# Refining a minibinder against a DUF2255 protein, one swap at a time

The target is a DUF2255 family protein from Herbiconiux, possibly a single domain of it.

Target sequence: MNGWTADELDAIGASEELEISTLRADGTAHRFVPIWVVGLDGALYIRSSHGPESGWFRRAASAPHVIVRAGGVQREVVLRVAAPSATDIDRAYRDKYAVIGAAWIGDLLSPLASSTTREIVPTA

Starting minibinder, 67 residues: SFSLEELKEAIRRFKEDKGAFSREELEEFYEEAYRFYTEGYDEEYEDDDELFEEIREFVRELKALLQ

Here is the predicted structure of the unmutated complex.
Amino acid sequence: MNGWTADELDAIGASEELEISTLRADGTAHRFVPIWVVGLDGALYIRSSHGPESGWFRRAASAPHVIVRAGGVQREVVLRVAAPSATDIDRAYRDKYAVIGAAWIGDLLSPLASSTTREIVPTA
Amino acid sequence: SFSLEELKEAIRRFKEDKGAFSREELEEFYEEAYRFYTEGYDEEYEDDDELFEEIREFVRELKALLQ
Repeated sequence: MNGWTADELDAIGASEELEISTLRADGTAHRFVPIWVVGLDGALYIRSSHGPESGWFRRAASAPHVIVRAGGVQREVVLRVAAPSATDIDRAYRDKYAVIGAAWIGDLLSPLASSTTREIVPTA
Repeated sequence: SFSLEELKEAIRRFKEDKGAFSREELEEFYEEAYRFYTEGYDEEYEDDDELFEEIREFVRELKALLQ
């Protein structure tokens, strides 16, 4: 069980972007970075469209407790390896973004971006 | 694709005269600005809150114009 309420899933799923905030080495928070987010079977998933070398993903890979916000919801979460197949998560991205994100969806579906797929799971 | 410097120049030109650009130019600006706006592509840019807010506003204005 991922700990999201139905209302949270609805609010985040309806949002075009989710914002993620990671910590700097000195303990200060980075600015919230807008990213894309999809829901599948009661869980939420994120990717780095620029692959594993993006700043936020590198920081989250070493310190996976981060803050996310979208649709009036803000939660502390942990990132973990996604259990669903890449095909199922790709479909969720297409369903949400193929029209509104047509210029960018190809990056999200690339093997490089797919390799960064993470579930976000509430910790508090 | 735009470098960060090319994006900054596009923002400057847009602020000077928003009517100077074809729809195709505005679409290119939107696609490029949105790429910088999301994902924190450039570590140097991520640490510059004022630049980020300029990019965010550029994205919002372009989206409104292109509706």

The site consists largely of loops, with some strand and helix. It offers nonpolar surface at target P34, W36 and W104, negative charge at E16 and E17, and positive charge at R31 and R59. Every structure and outcome here comes from computation, and none from measurement.

Each mutant makes one swap in the parent sequence, meaning the best binder so far, and only improvements are carried forward.

## 1. D47Y

Carrying D47Y, the binder is predicted to bind less well than the parent sequence. Binder D47, in helix 3, forms a salt bridge with target R24, whereas the neutral tyrosine finds no lasting partner. Hydrogen bonds from binder E31 and E39 to target W104 and W56 also disappear.

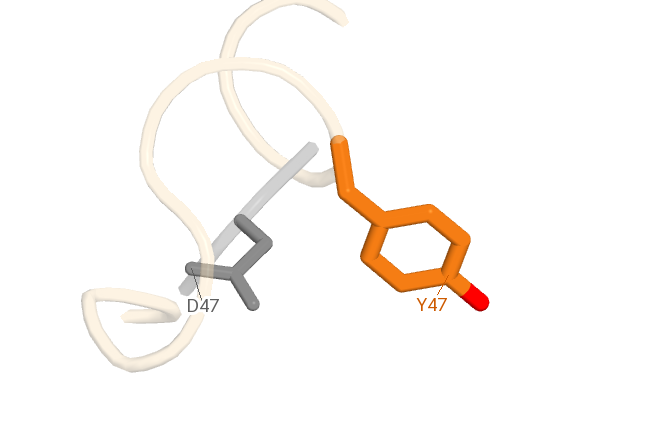
D47Y, with the old binder laid onto the new pose: old side chains are gray, new ones orange and target residues blue, though none is near enough to appear here. Throughout, dashed lines are the polar contacts of just the one model drawn; the text goes by what most predictions agree on, which may be fewer bonds.

## 2. K63H

With K63H applied, predicted binding is reduced. Binder K63, in helix 4, pairs with target E16. Histidine is shorter and mostly uncharged, so it probably cannot sustain that salt bridge, and the mutant cannot be placed reliably on the target.

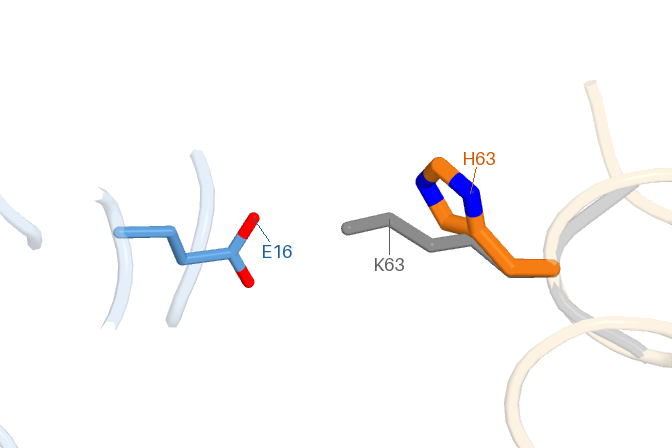
K63H laid onto the earlier design's pose, beside target E16.

## 3. Y34F

Computed affinity following Y34F turns out lower. Binder Y34, in helix 2, hydrogen-bonds to target E17 and W36 while resting against W36 and W104. The mutant's placement is uncertain, but phenylalanine lacks only the hydroxyl, which suggests that those hydrogen bonds matter.

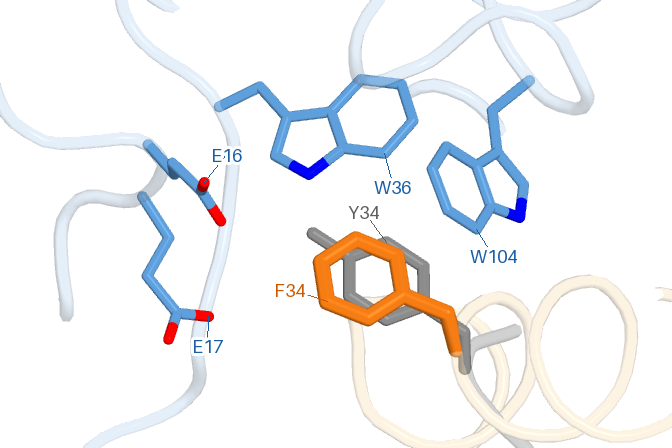
Y34F among target E16, E17, W36 and W104.

## 4. D49R

When D49R is modeled, the complex is strongly destabilized. Binder D49, in helix 4, makes a salt bridge with target R31. Reversing the charge plausibly turns attraction into repulsion, and no convincing binding arrangement emerges.

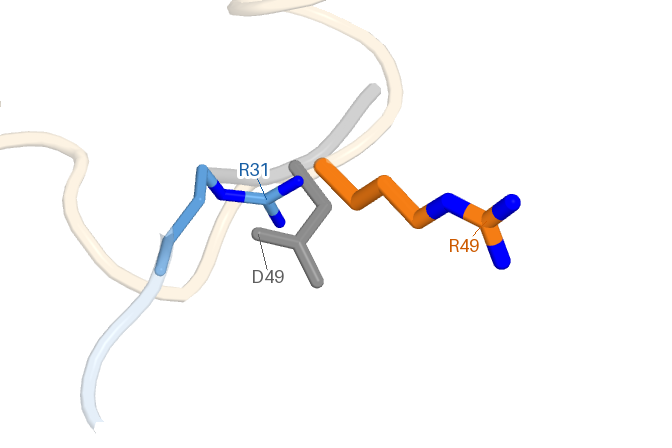
D49R beside target R31.

## 5. R35K

Set against the parent sequence, R35K is predicted to bind better. Binder R35, in helix 2, only grazes target H50 and W104, while lysine lies against W104, perhaps because its slimmer tip fits more easily beside the ring. Binder E39 gains a hydrogen bond to the backbone of target H50, and binder E46 gains one to target H30. The swap is kept.

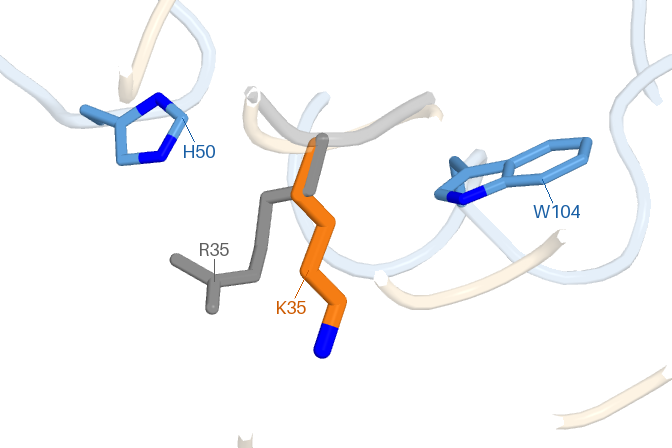
R35K with target H50 and W104.

## 6. G40Y

Where G40Y is made, predicted affinity falls steeply. Binder G40 sits in a loop, just brushing target H50, and the mutant has no dependable placement. The loop may need glycine's backbone freedom, or it may lack room for a ring.

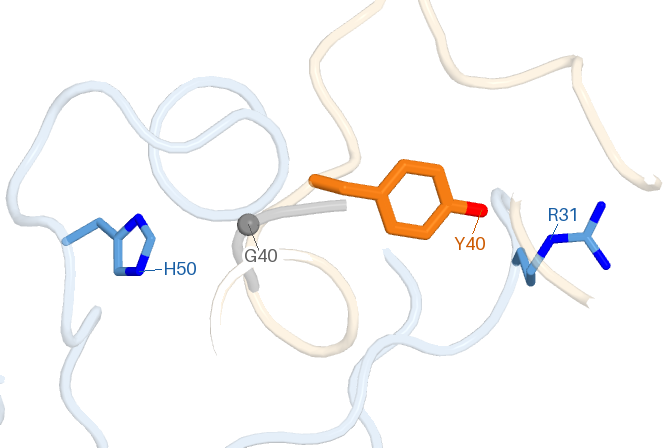
G40Y with target R31 and H50.

## 7. E46D

Carrying E46D, the binder is about unchanged in predicted binding. Binder E46, in helix 3, leans on target H30 and hydrogen-bonds to it. Aspartate instead makes a backbone hydrogen bond to target R31 and a salt bridge with R59, while binder E39 loses its hold on target H50. Gains and losses seem to cancel, and the parent sequence keeps glutamate.

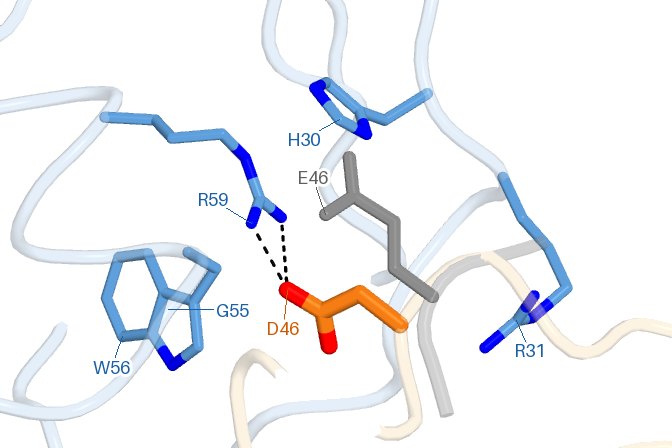
E46D with target H30, R31, G55, W56 and R59.

## 8. D42S

With D42S applied, binding is expected to weaken. Binder loop residue D42 touches target V33, hydrogen-bonds to the W56 backbone and pairs with R59. Serine, shorter and neutral, holds none of these contacts. Binder E39 also loses its bond to the target H50 backbone, and a new bond from binder Y37 to target E17 apparently cannot compensate.

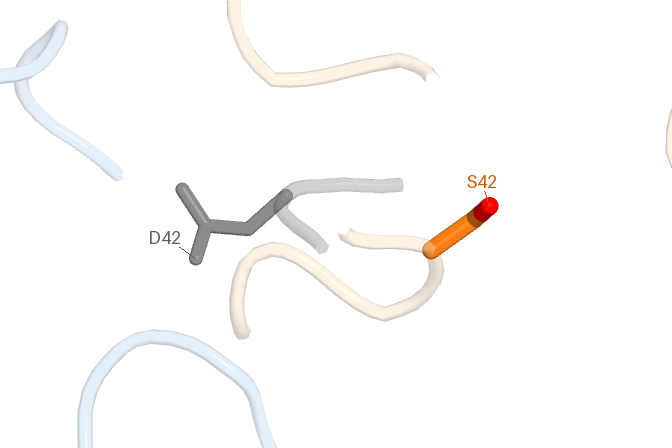
D42S, with the old binder laid onto the new pose and no target residue near enough to draw.

## 9. E39Y

Predicted affinity following E39Y comes out lower. Binder loop residue E39 nestles among target I35, S48, S49, H50 and W56 in a web of hydrogen bonds. Tyrosine still touches target S49 and H50 and bonds to D107, but that seems a poor exchange for the web. Binder E46 also loses its hydrogen bond to target H30.

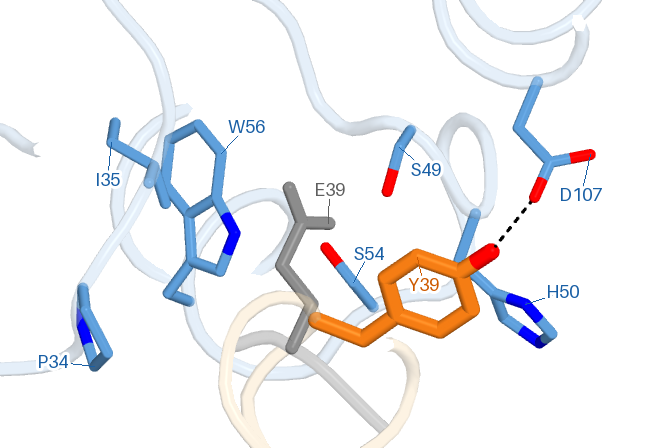
E39Y with target residues including I35, S49, H50, W56 and D107.

## 10. E46K

When E46K is modeled, the complex is greatly destabilized. The glutamate that bonds to target H30 becomes a positive side chain near target R31 and R59. Repulsion is a likely cause, though the mutant yields no trustworthy structure to inspect.

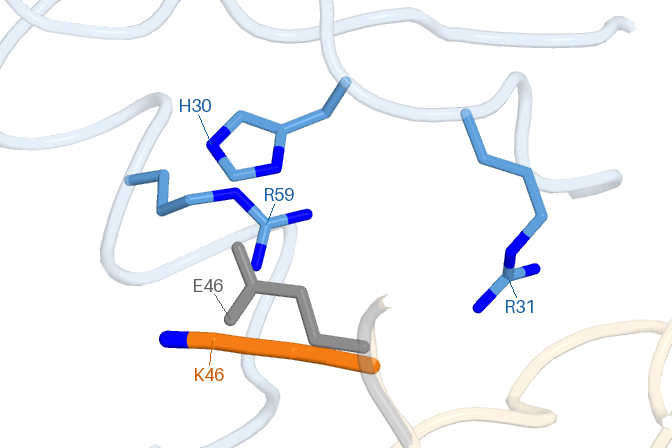
E46K with target H30, R31 and R59.

## 11. E39F

Compared with the parent sequence, E39F has better predicted binding. Phenylalanine gives up glutamate's hydrogen bonds and settles against target W36, S49, W104 and L108, while its backbone bonds to that of target P34. Tyrosine's hydroxyl may have steered its ring toward a polar partner, whereas the bare ring suits this nonpolar patch. The swap is kept, although binder E46 loses its hydrogen bond to target H30.

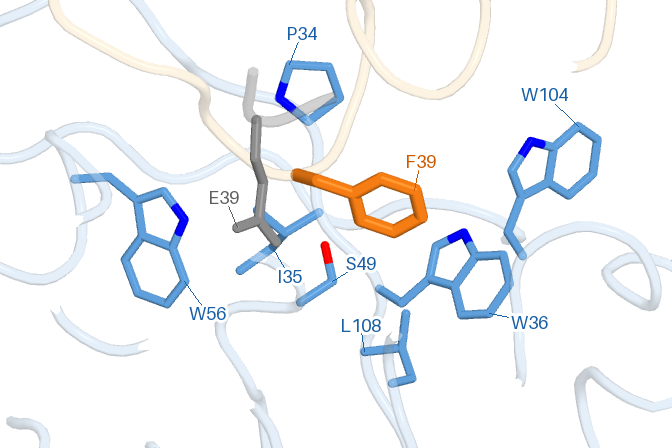
E39F with target residues including P34, W36, S49, W104 and L108.

## 12. E46L

Where E46L is made, computed affinity slips. In this parent sequence, binder E46 touches target H30, bonds through its backbone to R31 and pairs with R59. Leucine keeps the backbone bond and meets target V33, but this nonpolar contact apparently cannot replace the salt bridge and the H30 contact.

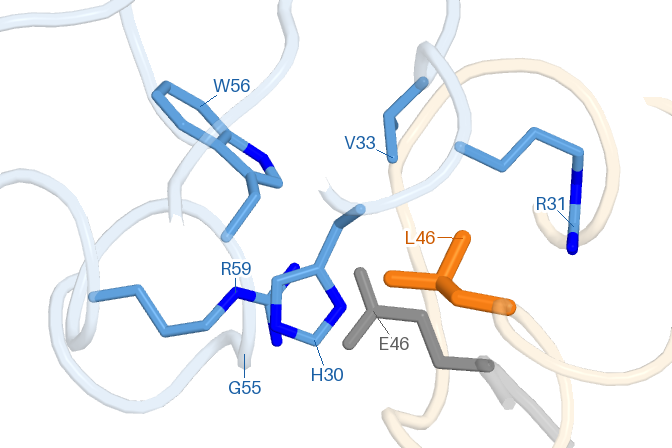
E46L with target residues including H30, R31, V33 and R59.

## 13. D47N

Carrying D47N, the binder is impaired in predicted binding. Asparagine has nearly aspartate's shape, yet it loses the salt bridge to target R24 and only skims H30 and R31, which points to a role for the charge. Binder E46 also leaves target H30. New contacts from binder E43 to target G55 and R59 do not appear to cover the loss.

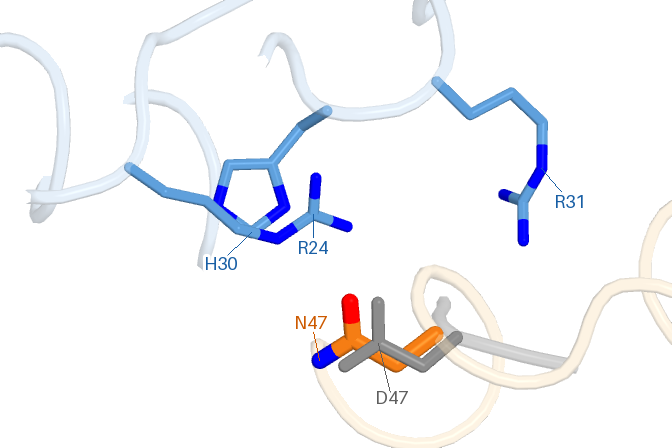
D47N with target R24, H30 and R31.

## 14. F39V

With F39V applied, predicted binding is sharply reduced. Valine retains only the contact with target S49, losing W36, W104, L108 and the backbone bond to P34. Binder E31 also stops resting on target W104. Nonpolar character alone seems insufficient without the ring's reach.

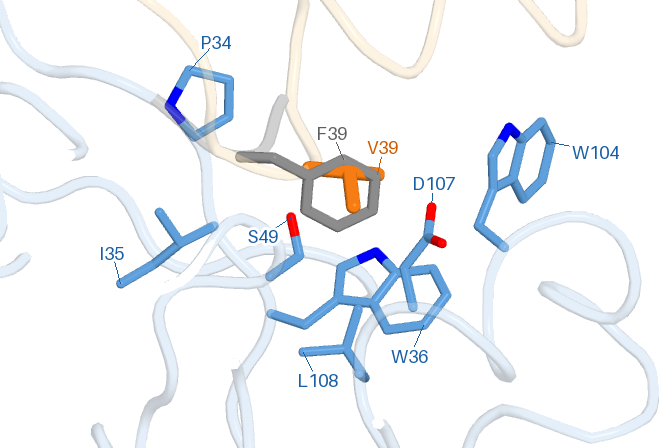
F39V with target residues including P34, W36, S49, W104 and L108.

## 15. Y45V

Computed affinity following Y45V turns out higher. Binder Y45, in helix 3, hardly reaches target R31, whereas V45 bonds to it through the backbone. The binder's F39 backbone also gains a hydrogen bond to target W56, and binder E43 gains one to the target G55 backbone, though binder D47 parts from target R24. The smaller side chain may let this stretch seat more snugly. The swap is kept.

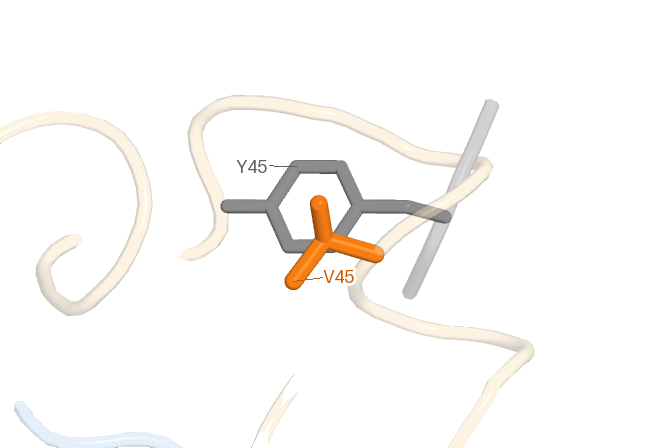
Y45V, with no target residue near enough to draw.

## 16. D48E

When D48E is modeled, the complex is severely destabilized. Neither residue at this binder loop position keeps a steady contact with the target, so direct contacts do not explain the result. The effect may be indirect: binder F39, G40 and E43 lose hydrogen bonds to target W56, H50 and G55, respectively, although F39 now touches H50.

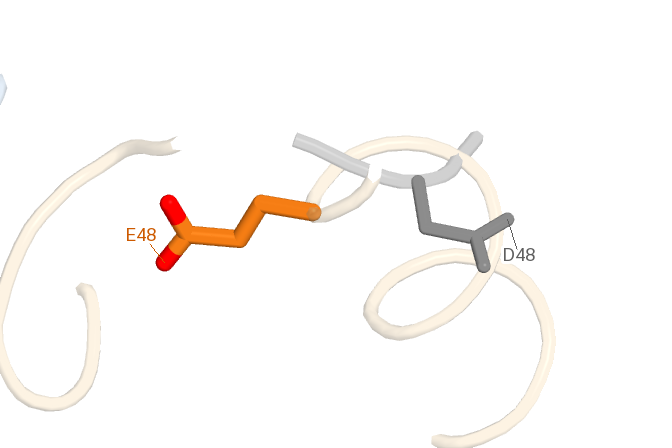
D48E, with no target residue close enough to show.

## 17. E46D

Against the current parent sequence, E46D is predicted to bind better. Aspartate preserves the backbone hydrogen bonds to target H30 and R31 and the salt bridge with R59, and it trades packing against H30 for a further hydrogen bond. Binder F39 gains contact with target I35, while binder E43 loses its bond to target G55.

The swap is kept. It was neutral before E39F and Y45V, so those changes may have positioned the binder to suit a shorter acid. A neutral swap can deserve another try once its surroundings change.

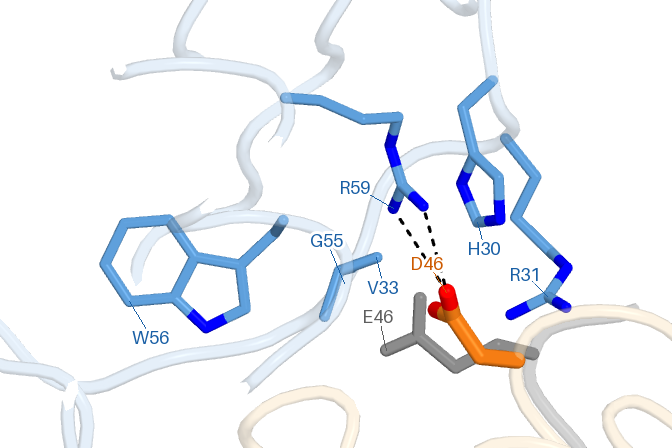
E46D with target H30, R31, V33, G55, W56 and R59.

## What this target wants from a binder

The best design is mutant 17, which combines R35K, E39F, Y45V and E46D. It is predicted to bind far better than the start, with a confidently modeled interface.

Final sequence: SFSLEELKEAIRRFKEDKGAFSREELEEFYEEAYKFYTFGYDEEVDDDDELFEEIREFVRELKALLQ

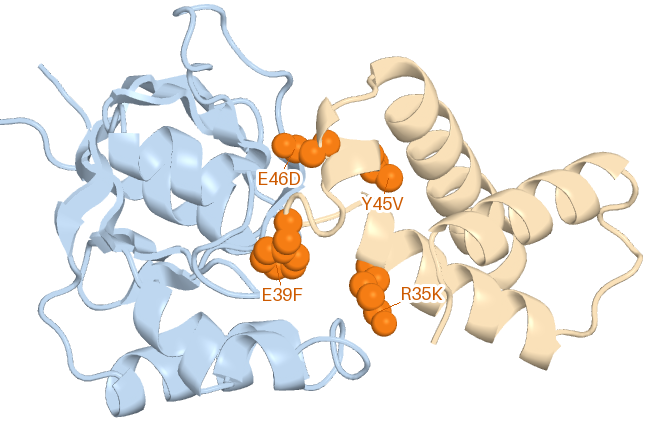
The final complex, with the target pale blue, the binder pale orange and side chains that differ from the start as orange spheres.

The predictions favor aromatic cover for the target's nonpolar surface. Binder position 39 does best with phenylalanine, lying against target I35, W36 and L108, while position 34 prefers tyrosine, which bonds to target E17 and W36. Binder Y30 and E31 rest on target W104, and binder Y37 and F52 on target P34, though these positions are untested.

They also favor complementary charges: aspartates at binder 46 and 49 for target R59 and R31, and lysine at binder 63 for target E16. Elsewhere in the binder, they prefer lysine at 35 and compact residues at 40 and 45, where glycine and valine bond to the target through their backbones.

The predictions argue against positive charge at binder 46 or 49, leucine at 46, a bulky ring at 40, and valine or tyrosine at 39. They also favor leaving binder D42, D47 and D48 alone: none holds a steady contact in the final model, yet every swap tried there lowers predicted binding.